A binder at this site on a cupin type-2 domain-containing protein faced two chemical tasks. It had to fit against β-strands that mix hydrophobic side chains with histidines and glutamates, and also hold loops made largely of small, polar and acidic residues.

Target sequence: MSSSTSINADGVSEPFAAESVPLEAFSQGERFGSSFRHLSNFAGGDHVGVALEELAPGKESNPSHYHMLEEEHAYILEGALTLRLGARAYVMKAGDYVCFPAGQKVGHSLFNHTNEPCRYLIIGERDSNDVIVYPDSGRVSVRLTGEGYRKAATMDYWEGIDTTAAGTATPAAHPQE

Starting binder, a 63-residue minibinder: MPWFYLSRAEELFNQVRRRLIRRFADERETEEGDREFRRLMEEAIELVNEDRPDDLARLLRRV

This is the structural model for those sequences.
Amino acid sequence: MSSSTSINADGVSEPFAAESVPLEAFSQGERFGSSFRHLSNFAGGDHVGVALEELAPGKESNPSHYHMLEEEHAYILEGALTLRLGARAYVMKAGDYVCFPAGQKVGHSLFNHTNEPCRYLIIGERDSNDVIVYPDSGRVSVRLTGEGYRKAATMDYWEGIDTTAAGTATPAAHPQE
Amino acid sequence: MPWFYLSRAEELFNQVRRRLIRRFADERETEEGDREFRRLMEEAIELVNEDRPDDLARLLRRV
Repeated sequence: MSSSTSINADGVSEPFAAESVPLEAFSQGERFGSSFRHLSNFAGGDHVGVALEELAPGKESNPSHYHMLEEEHAYILEGALTLRLGARAYVMKAGDYVCFPAGQKVGHSLFNHTNEPCRYLIIGERDSNDVIVYPDSGRVSVRLTGEGYRKAATMDYWEGIDTTAAGTATPAAHPQE
Repeated sequence: MPWFYLSRAEELFNQVRRRLIRRFADERETEEGDREFRRLMEEAIELVNEDRPDDLARLLRRV
């Protein structure tokens, strides 16, 4: 039976080799995909997510996005990749680090432009109130509700509200027969 | 990313673990209390290893 936790019978999280953690993978079309091991989940951590991720040549890990509340970090362990950060691109190699502070409204994504796998730690806060924005598609994800919306023009607070008439008693709702 | 969040079983397991630690803080000083703590912890570990969130939810209500 394979283990899904490093927590022992005393309720203590013990150290472990990353290779003991189940390897998971996803793909979406030809453009996106990665494999990863959920280190923090295996360890009983639930405030901060930590995964060891591998990005194959030519793959992207995510659509470009930013978070309003969840801080994210990446630390490259092996290989190299391109960080896309708004209109800029940076090559990151082993030993390089980036933080994506919460509220930094600049989309980021990782792309393996090389011919070799890239391995890195990806680290992020967990905040169920988070709002995630995807500039390329215009998607806005509300983590609290689990729903995604198309971003459109913002509305001022009073937009669409008639403010010109003093109140008069509202007629009763239509009767149901 | 979906992988930033725990599965339902993992989430419930962490809740069971924290509750057991809190509820048994003094009781583990006795042989009987420590044995019961370890029994319940081992049950929770088996359930998360087998990805059994409904059983973890039932365990959480018992502890």

The structures were predicted and every binding outcome was inferred from them, with nothing measured. Each step mutated the template, meaning the best design up to that point.

## Step 1: M1T, N14S, R17G

In the binder's N-terminal loop, Met1 rested on target Asn62. On its first helix, Asn14 touched target Gly44, while Arg17 lay against Ile7 and hydrogen-bonded to the Gly11 backbone. The mutant complex was predicted to be far looser than the template's, and no reliable pose emerged. Shortening all three side chains may have removed support at several points.

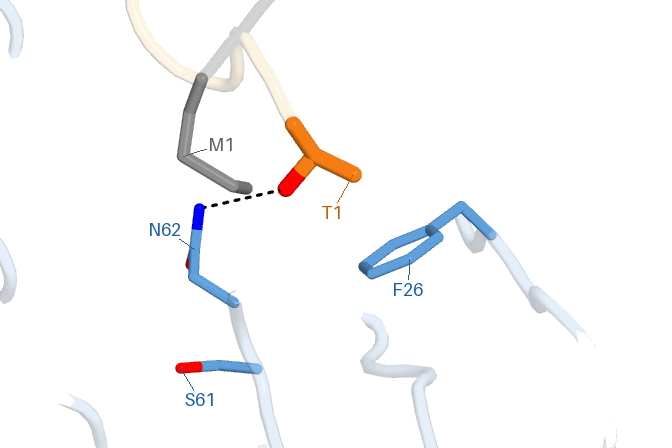
M1T beside target Phe26, Ser61 and Asn62, with the old side chain gray, the new one orange and target residues blue. Here and below, any dashes link polar atoms that lie close in one sampled model; the description keeps to bonds found in a majority of the models.

## Step 2: I21L, M41N

Binder Ile21, on the first helix, grazed target Gly11, and Met41, on the second, covered Ala9 and Gly11. Modelled binding fell steeply, leaving the binder's position uncertain. A short, polar asparagine was probably a poor cover for these small residues, although I21L may have contributed.

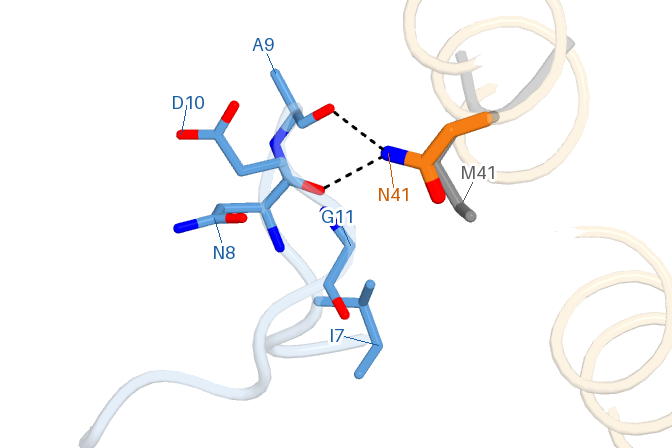
M41N beside the target stretch from Ile7 to Gly11.

## Step 3: R17K, F37Y

Binder Arg17 held target Ile7 and Gly11, and Phe37, on the second helix, leaned on Asp10. The mutant was expected to bind much worse and could not be placed with confidence. Lysine preserved the charge but lacked arginine's flat, hydrogen-bonding guanidinium group. Either that loss or tyrosine's added hydroxyl could have been responsible.

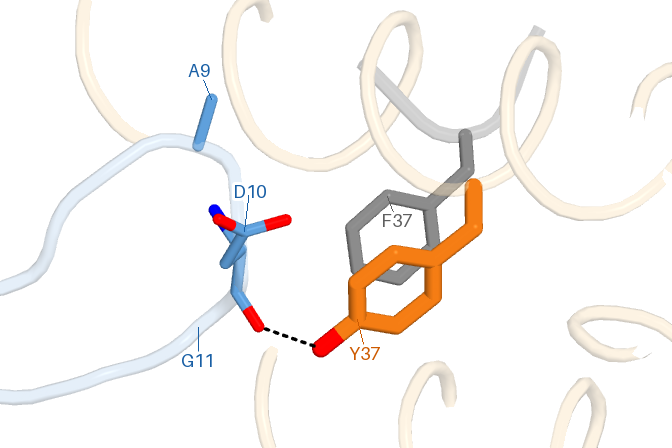
F37Y near target Ala9, Asp10 and Gly11.

## Step 4: R18L, I21E

On the first helix, binder Arg18 formed a salt bridge with target Asp46, and Ile21 lay at the edge of Gly11. Predicted binding was impaired. Leu18 found no lasting partner, Glu21 remained peripheral, and binder Arg17 moved its hydrogen bond from the Gly11 backbone to that of Gly44. Losing the ion pair was a likely cost.

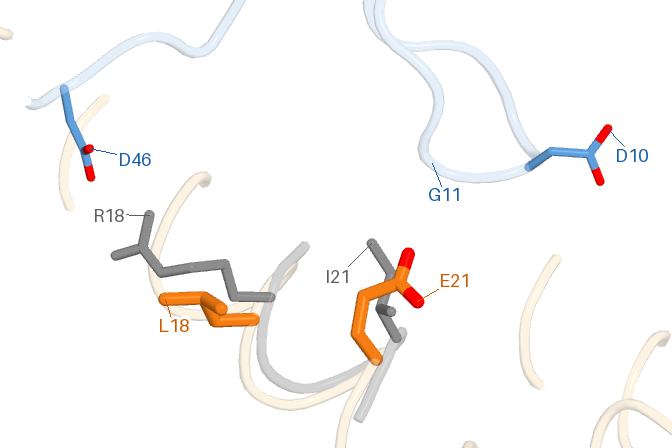
I21E and R18L with target Asp10, Gly11 and Asp46.

## Step 5: F4I, F13W

Phe4, in the binder's loop, lay across target Ile122, Ile123 and Gly124, with a backbone hydrogen bond to Arg126. Phe13, on the first helix, touched target Thr5 and Ile7. According to the prediction, the mutations made the binder far worse at holding the target, with no dependable pose. Both replacements were hydrophobic, which suggested that shape mattered at one position or both.

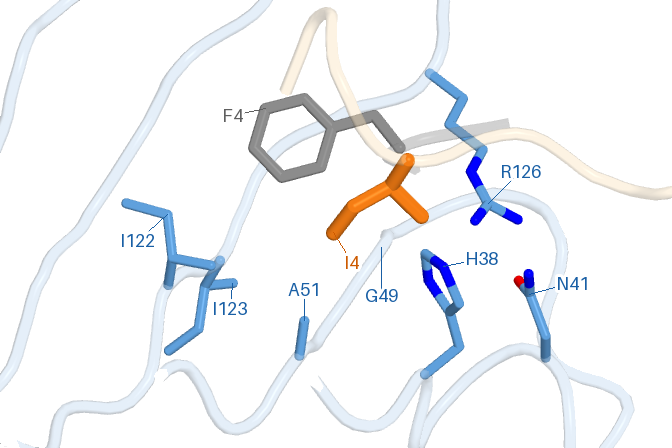
F4I among target residues including Ile122, Ile123 and Arg126.

## Step 6: L6F, M41I

Binder Leu6, in the loop, sat against target Asp46 and Arg126, and Met41 covered Ala9 and Gly11. Computed binding came out much weaker than the template's, and the pose was unresolved. A rigid ring and a β-branched side chain may have adapted less well than the residues they replaced.

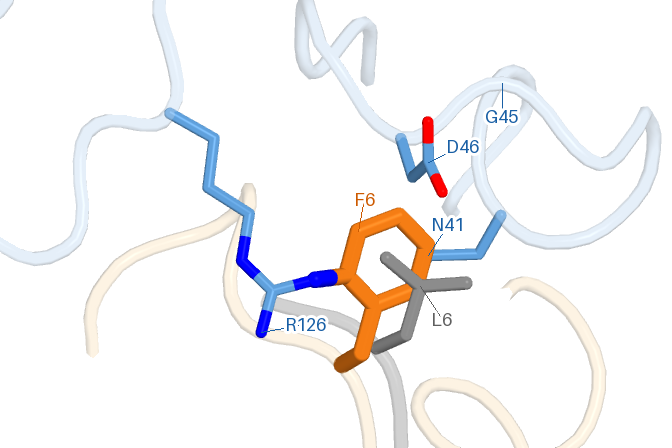
L6F near target Asn41, Gly45, Asp46 and Arg126.

## Step 7: W3R, Y5R, R18K

Binder Trp3 contacted target Phe36, His38 and Ile122. Tyr5 hydrogen-bonded to Glu70 and Arg143 and rested on Arg126 and Arg143, while Arg18 paired with Asp46. The predicted complex was about as tight as before, so the starting design remained the template.

Arg3 kept the Ile122 contact and a backbone bond to His38, adding a salt bridge to Glu53 and a hydrogen bond to Asn62. Arg5 bonded through its backbone to target Asn41 but approached the like charge of Arg143, and Lys18 preserved the salt bridge. New polar contacts may have offset lost aromatic packing.

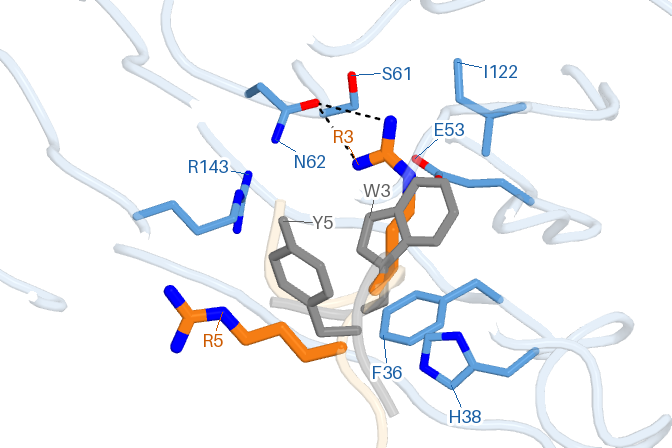
W3R and Y5R with target residues including Phe36, His38, Glu53, Asn62 and Arg143.

## Step 8: P2R, V48L

Pro2, in the binder's loop, had no persistent partner, and Val48, on the second helix, touched target Thr5. In the model, binding rose, and this variant became the template. Arg2 lay against target Phe26, and Leu48 reached both Ser4 and Thr5, although binder Phe13 lost Thr5. Longer side chains probably engaged unused surface, but their contributions could not be separated.

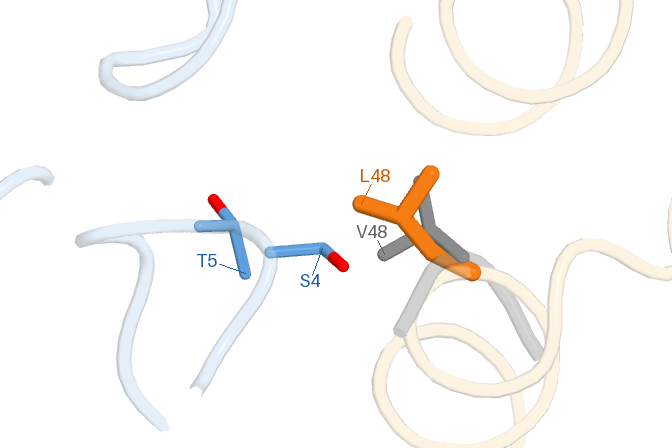
V48L beside target Ser4 and Thr5.

## Step 9: Y5R, Q15E, N49D

Binder Tyr5 contacted target Arg143 and made a backbone bond to Asn41. Gln15, on the first helix, had no regular target contact, and Asn49, on the second, hydrogen-bonded to the Ser4 backbone. The mutant was expected to bind better, and all three mutations were carried forward.

Asp49 kept that bond and added others to target Ser2 and Ser4, whose hydroxyls suited a carboxylate. This was the most evident gain, since Glu15 stayed clear of the target and Arg5 again faced the positive Arg143.

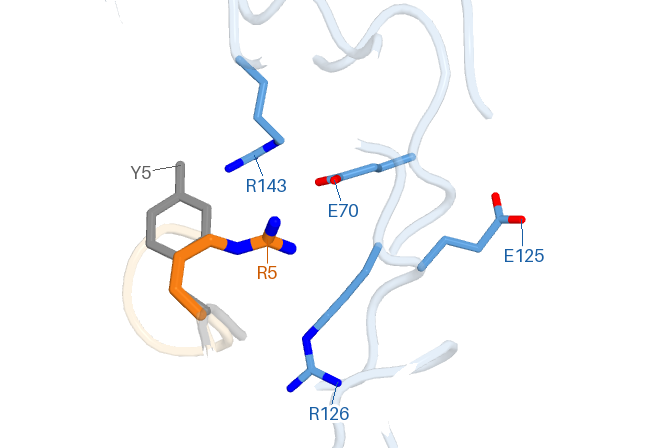
Y5R near target Glu70, Glu125, Arg126 and Arg143.

## Step 10: R28K, F37Y, D49H

Binder Arg28, on the first helix, held target Asp10 by a salt bridge and a hydrogen bond to its backbone. Phe37 leaned on the same residue, and Asp49 bonded to Ser2 and Ser4. Predicted binding was severely impaired.

Lys28 scarcely reached Asp10, and His49 retained only a bond to Ser4. Tyr37 gained a hydrogen bond to the Asp10 backbone, apparently too little to compensate for the two weakened anchors.

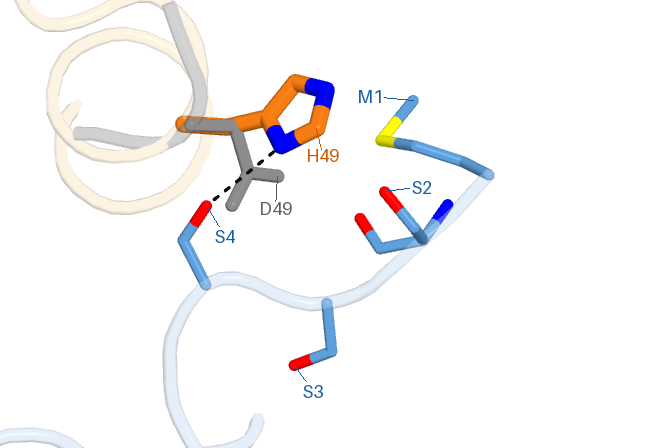
D49H beside target Met1, Ser2, Ser3 and Ser4.

## Step 11: L6W, R38D

Binder Leu6 now touched target Asn41 and Asp46. Arg38, on the second helix, lay on Ala9 and paired with Asp10. The prediction made this binder much worse at holding the target and offered no trustworthy pose. Charge reversal probably turned attraction to Asp10 into repulsion, and tryptophan may have crowded the loop.

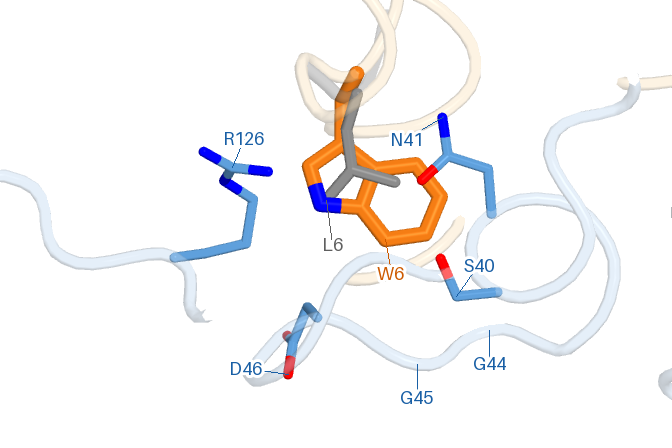
L6W near target residues including Asn41, Asp46 and Arg126.

## Step 12: M1N, L6M

Binder Met1 rested on target Asn62, and Leu6 on Asn41 and Asp46. With these mutations, computed binding came out stronger, and the variant became the template.

Asn1 hydrogen-bonded to target His65, His67 and Glu72, and through its backbone to Tyr134. Binder Arg2 gained a backbone bond to Asn62, while Trp3 left Phe36 and engaged Glu53 and His65. Since Met6 kept leucine's partners, the likelier source of the gain was the small amide, able to both donate and accept hydrogen bonds in this polar cluster.

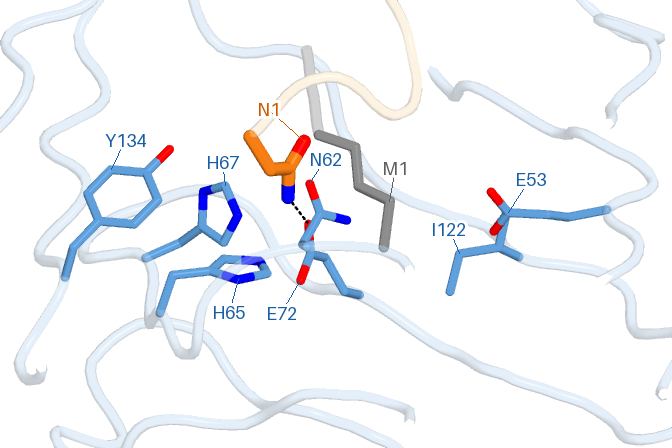
M1N among target residues including His65, His67, Glu72 and Tyr134.

## Step 13: R5N, M6F, D49E

Binder Arg5 made a backbone bond to target Asn41, Met6 touched Asn41 and Asp46, and Asp49 held Ser2 and Ser4. The mutant complex was predicted to be far looser than the template's.

Asn5 and Phe6 kept those contacts, and Phe6 also reached Arg126. However, the longer Glu49 traded Ser4 for the Ser3 backbone, and binder Asn1 lost His65 and Tyr134. The ring may have displaced the loop, though the shift at position 49 could also have mattered.

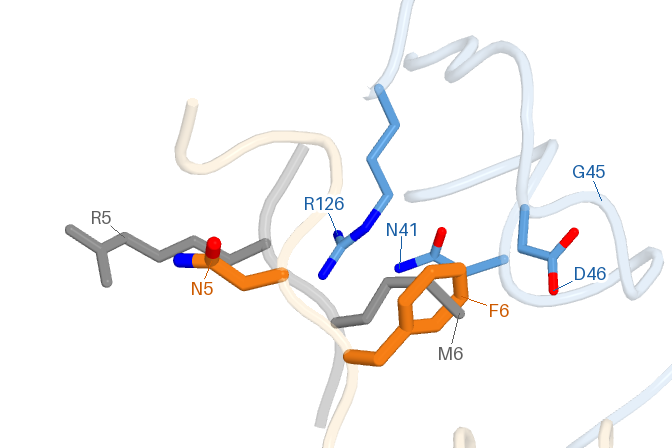
M6F and R5N with target Asn41, Gly45, Asp46 and Arg126.

## Step 14: R17D, R38Y

Binder Arg17 contacted target Ile7 and Gly11, and Arg38 contacted Ala9 and Asp10. Modelled binding dropped sharply, and no credible pose remained. Removing two positive charges and adding a negative one probably made the binder a poor match for the loop bearing Asp10.

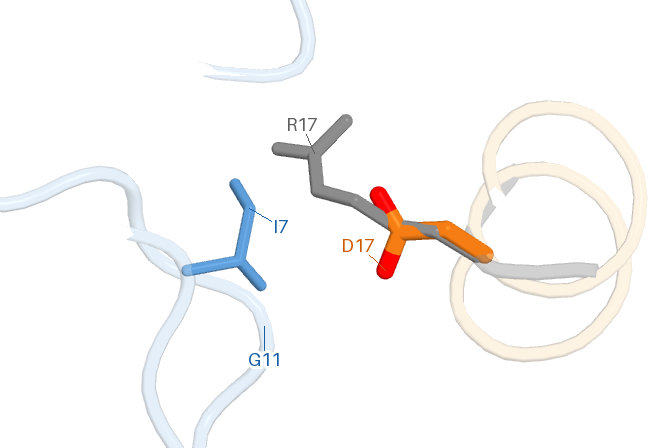
R17D near target Ile7 and Gly11, with the variant laid onto the template's pose.

## Step 15: N1W, R2F, D34R

Binder Asn1 occupied the histidine cluster. Arg2 by now lay on target Phe26, paired with Glu53 and hydrogen-bonded to Ser34, Ser61 and Asn62. Asp34, on the second helix, sat near the like charge of target Asp10. The mutant was expected to bind worse.

Trp1 and Phe2 only brushed the target, and Trp3 lost Glu53, His65 and Glu72. Arg34 formed no salt bridge with Asp10. The aromatic rings seemed unable to replace the polar network.

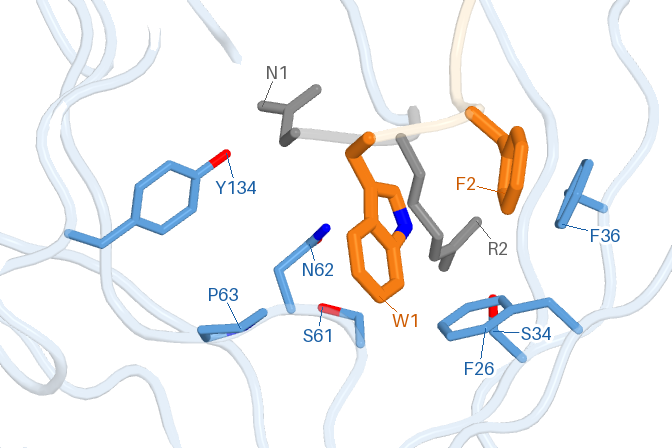
N1W and R2F with target residues including Phe26, Ser34, Asn62 and Tyr134.

## Step 16: R17I, D49R

Binder Arg17 held target Ile7 and Gly11, and Asp49 bonded to Ser2 and Ser4. Predicted binding was greatly impaired. Ile17 made only glancing contact with Ile7, and Arg49 rested on target Met1 and Ser4 without hydrogen bonds. Contacts also thinned in the binder's loop. Each replacement gave up hydrogen bonding, which probably explained the loss.

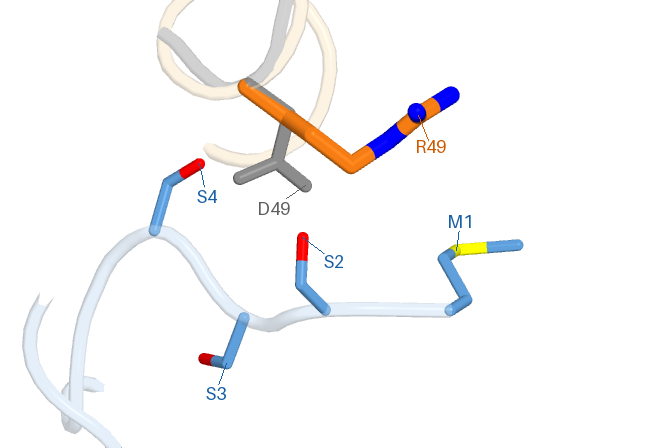
D49R beside target Met1, Ser2, Ser3 and Ser4.

## What the predictions favored

The best design came from step 12 and carried M1N, P2R, Y5R, L6M, Q15E, V48L and N49D. It had a confidently modelled interface and was predicted to bind far better than the starting binder.

Final binder: NRWFRMSRAEELFNEVRRRLIRRFADERETEEGDREFRRLMEEAIELLDEDRPDDLARLLRRV

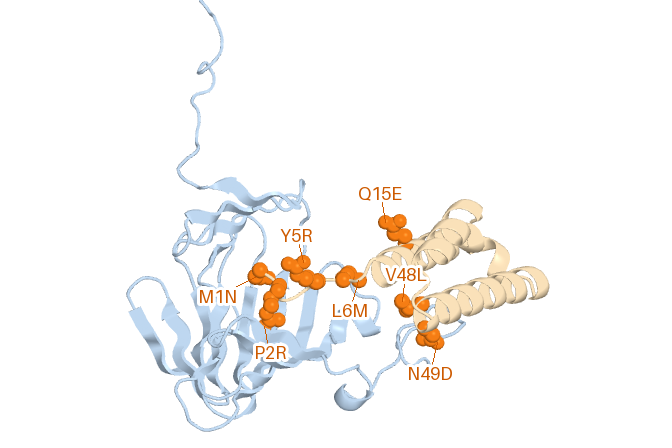
The final complex, with the target pale blue, the binder pale orange and side chains that differ from the start as orange spheres.

Because mutations always came in groups, each preference was an inference. In the binder's loop, the predictions favored a small amide at position 1 for the target's histidines and Glu72, arginine at 2 for Phe26 and Glu53, phenylalanine at 4 over the hydrophobic strands, and a flexible, nonaromatic residue at 6. Tryptophan served at 3, although a variant with arginine there fared similarly.

On the helices, they favored arginine at 17 for target Ile7 and Gly11, a positive charge at 18 for Asp46, and arginines at 28 and 38 for Asp10. Phe13, Phe37, Met41 and Leu48 supplied packing along the target's N-terminal loop, and aspartate at 49 matched its serines. The changes to avoid were aromatic rings at 1, 2 or 6, replacement of Arg17 or Met41, loss of the positive charges facing the target's aspartates, and anything larger than aspartate or asparagine at 49.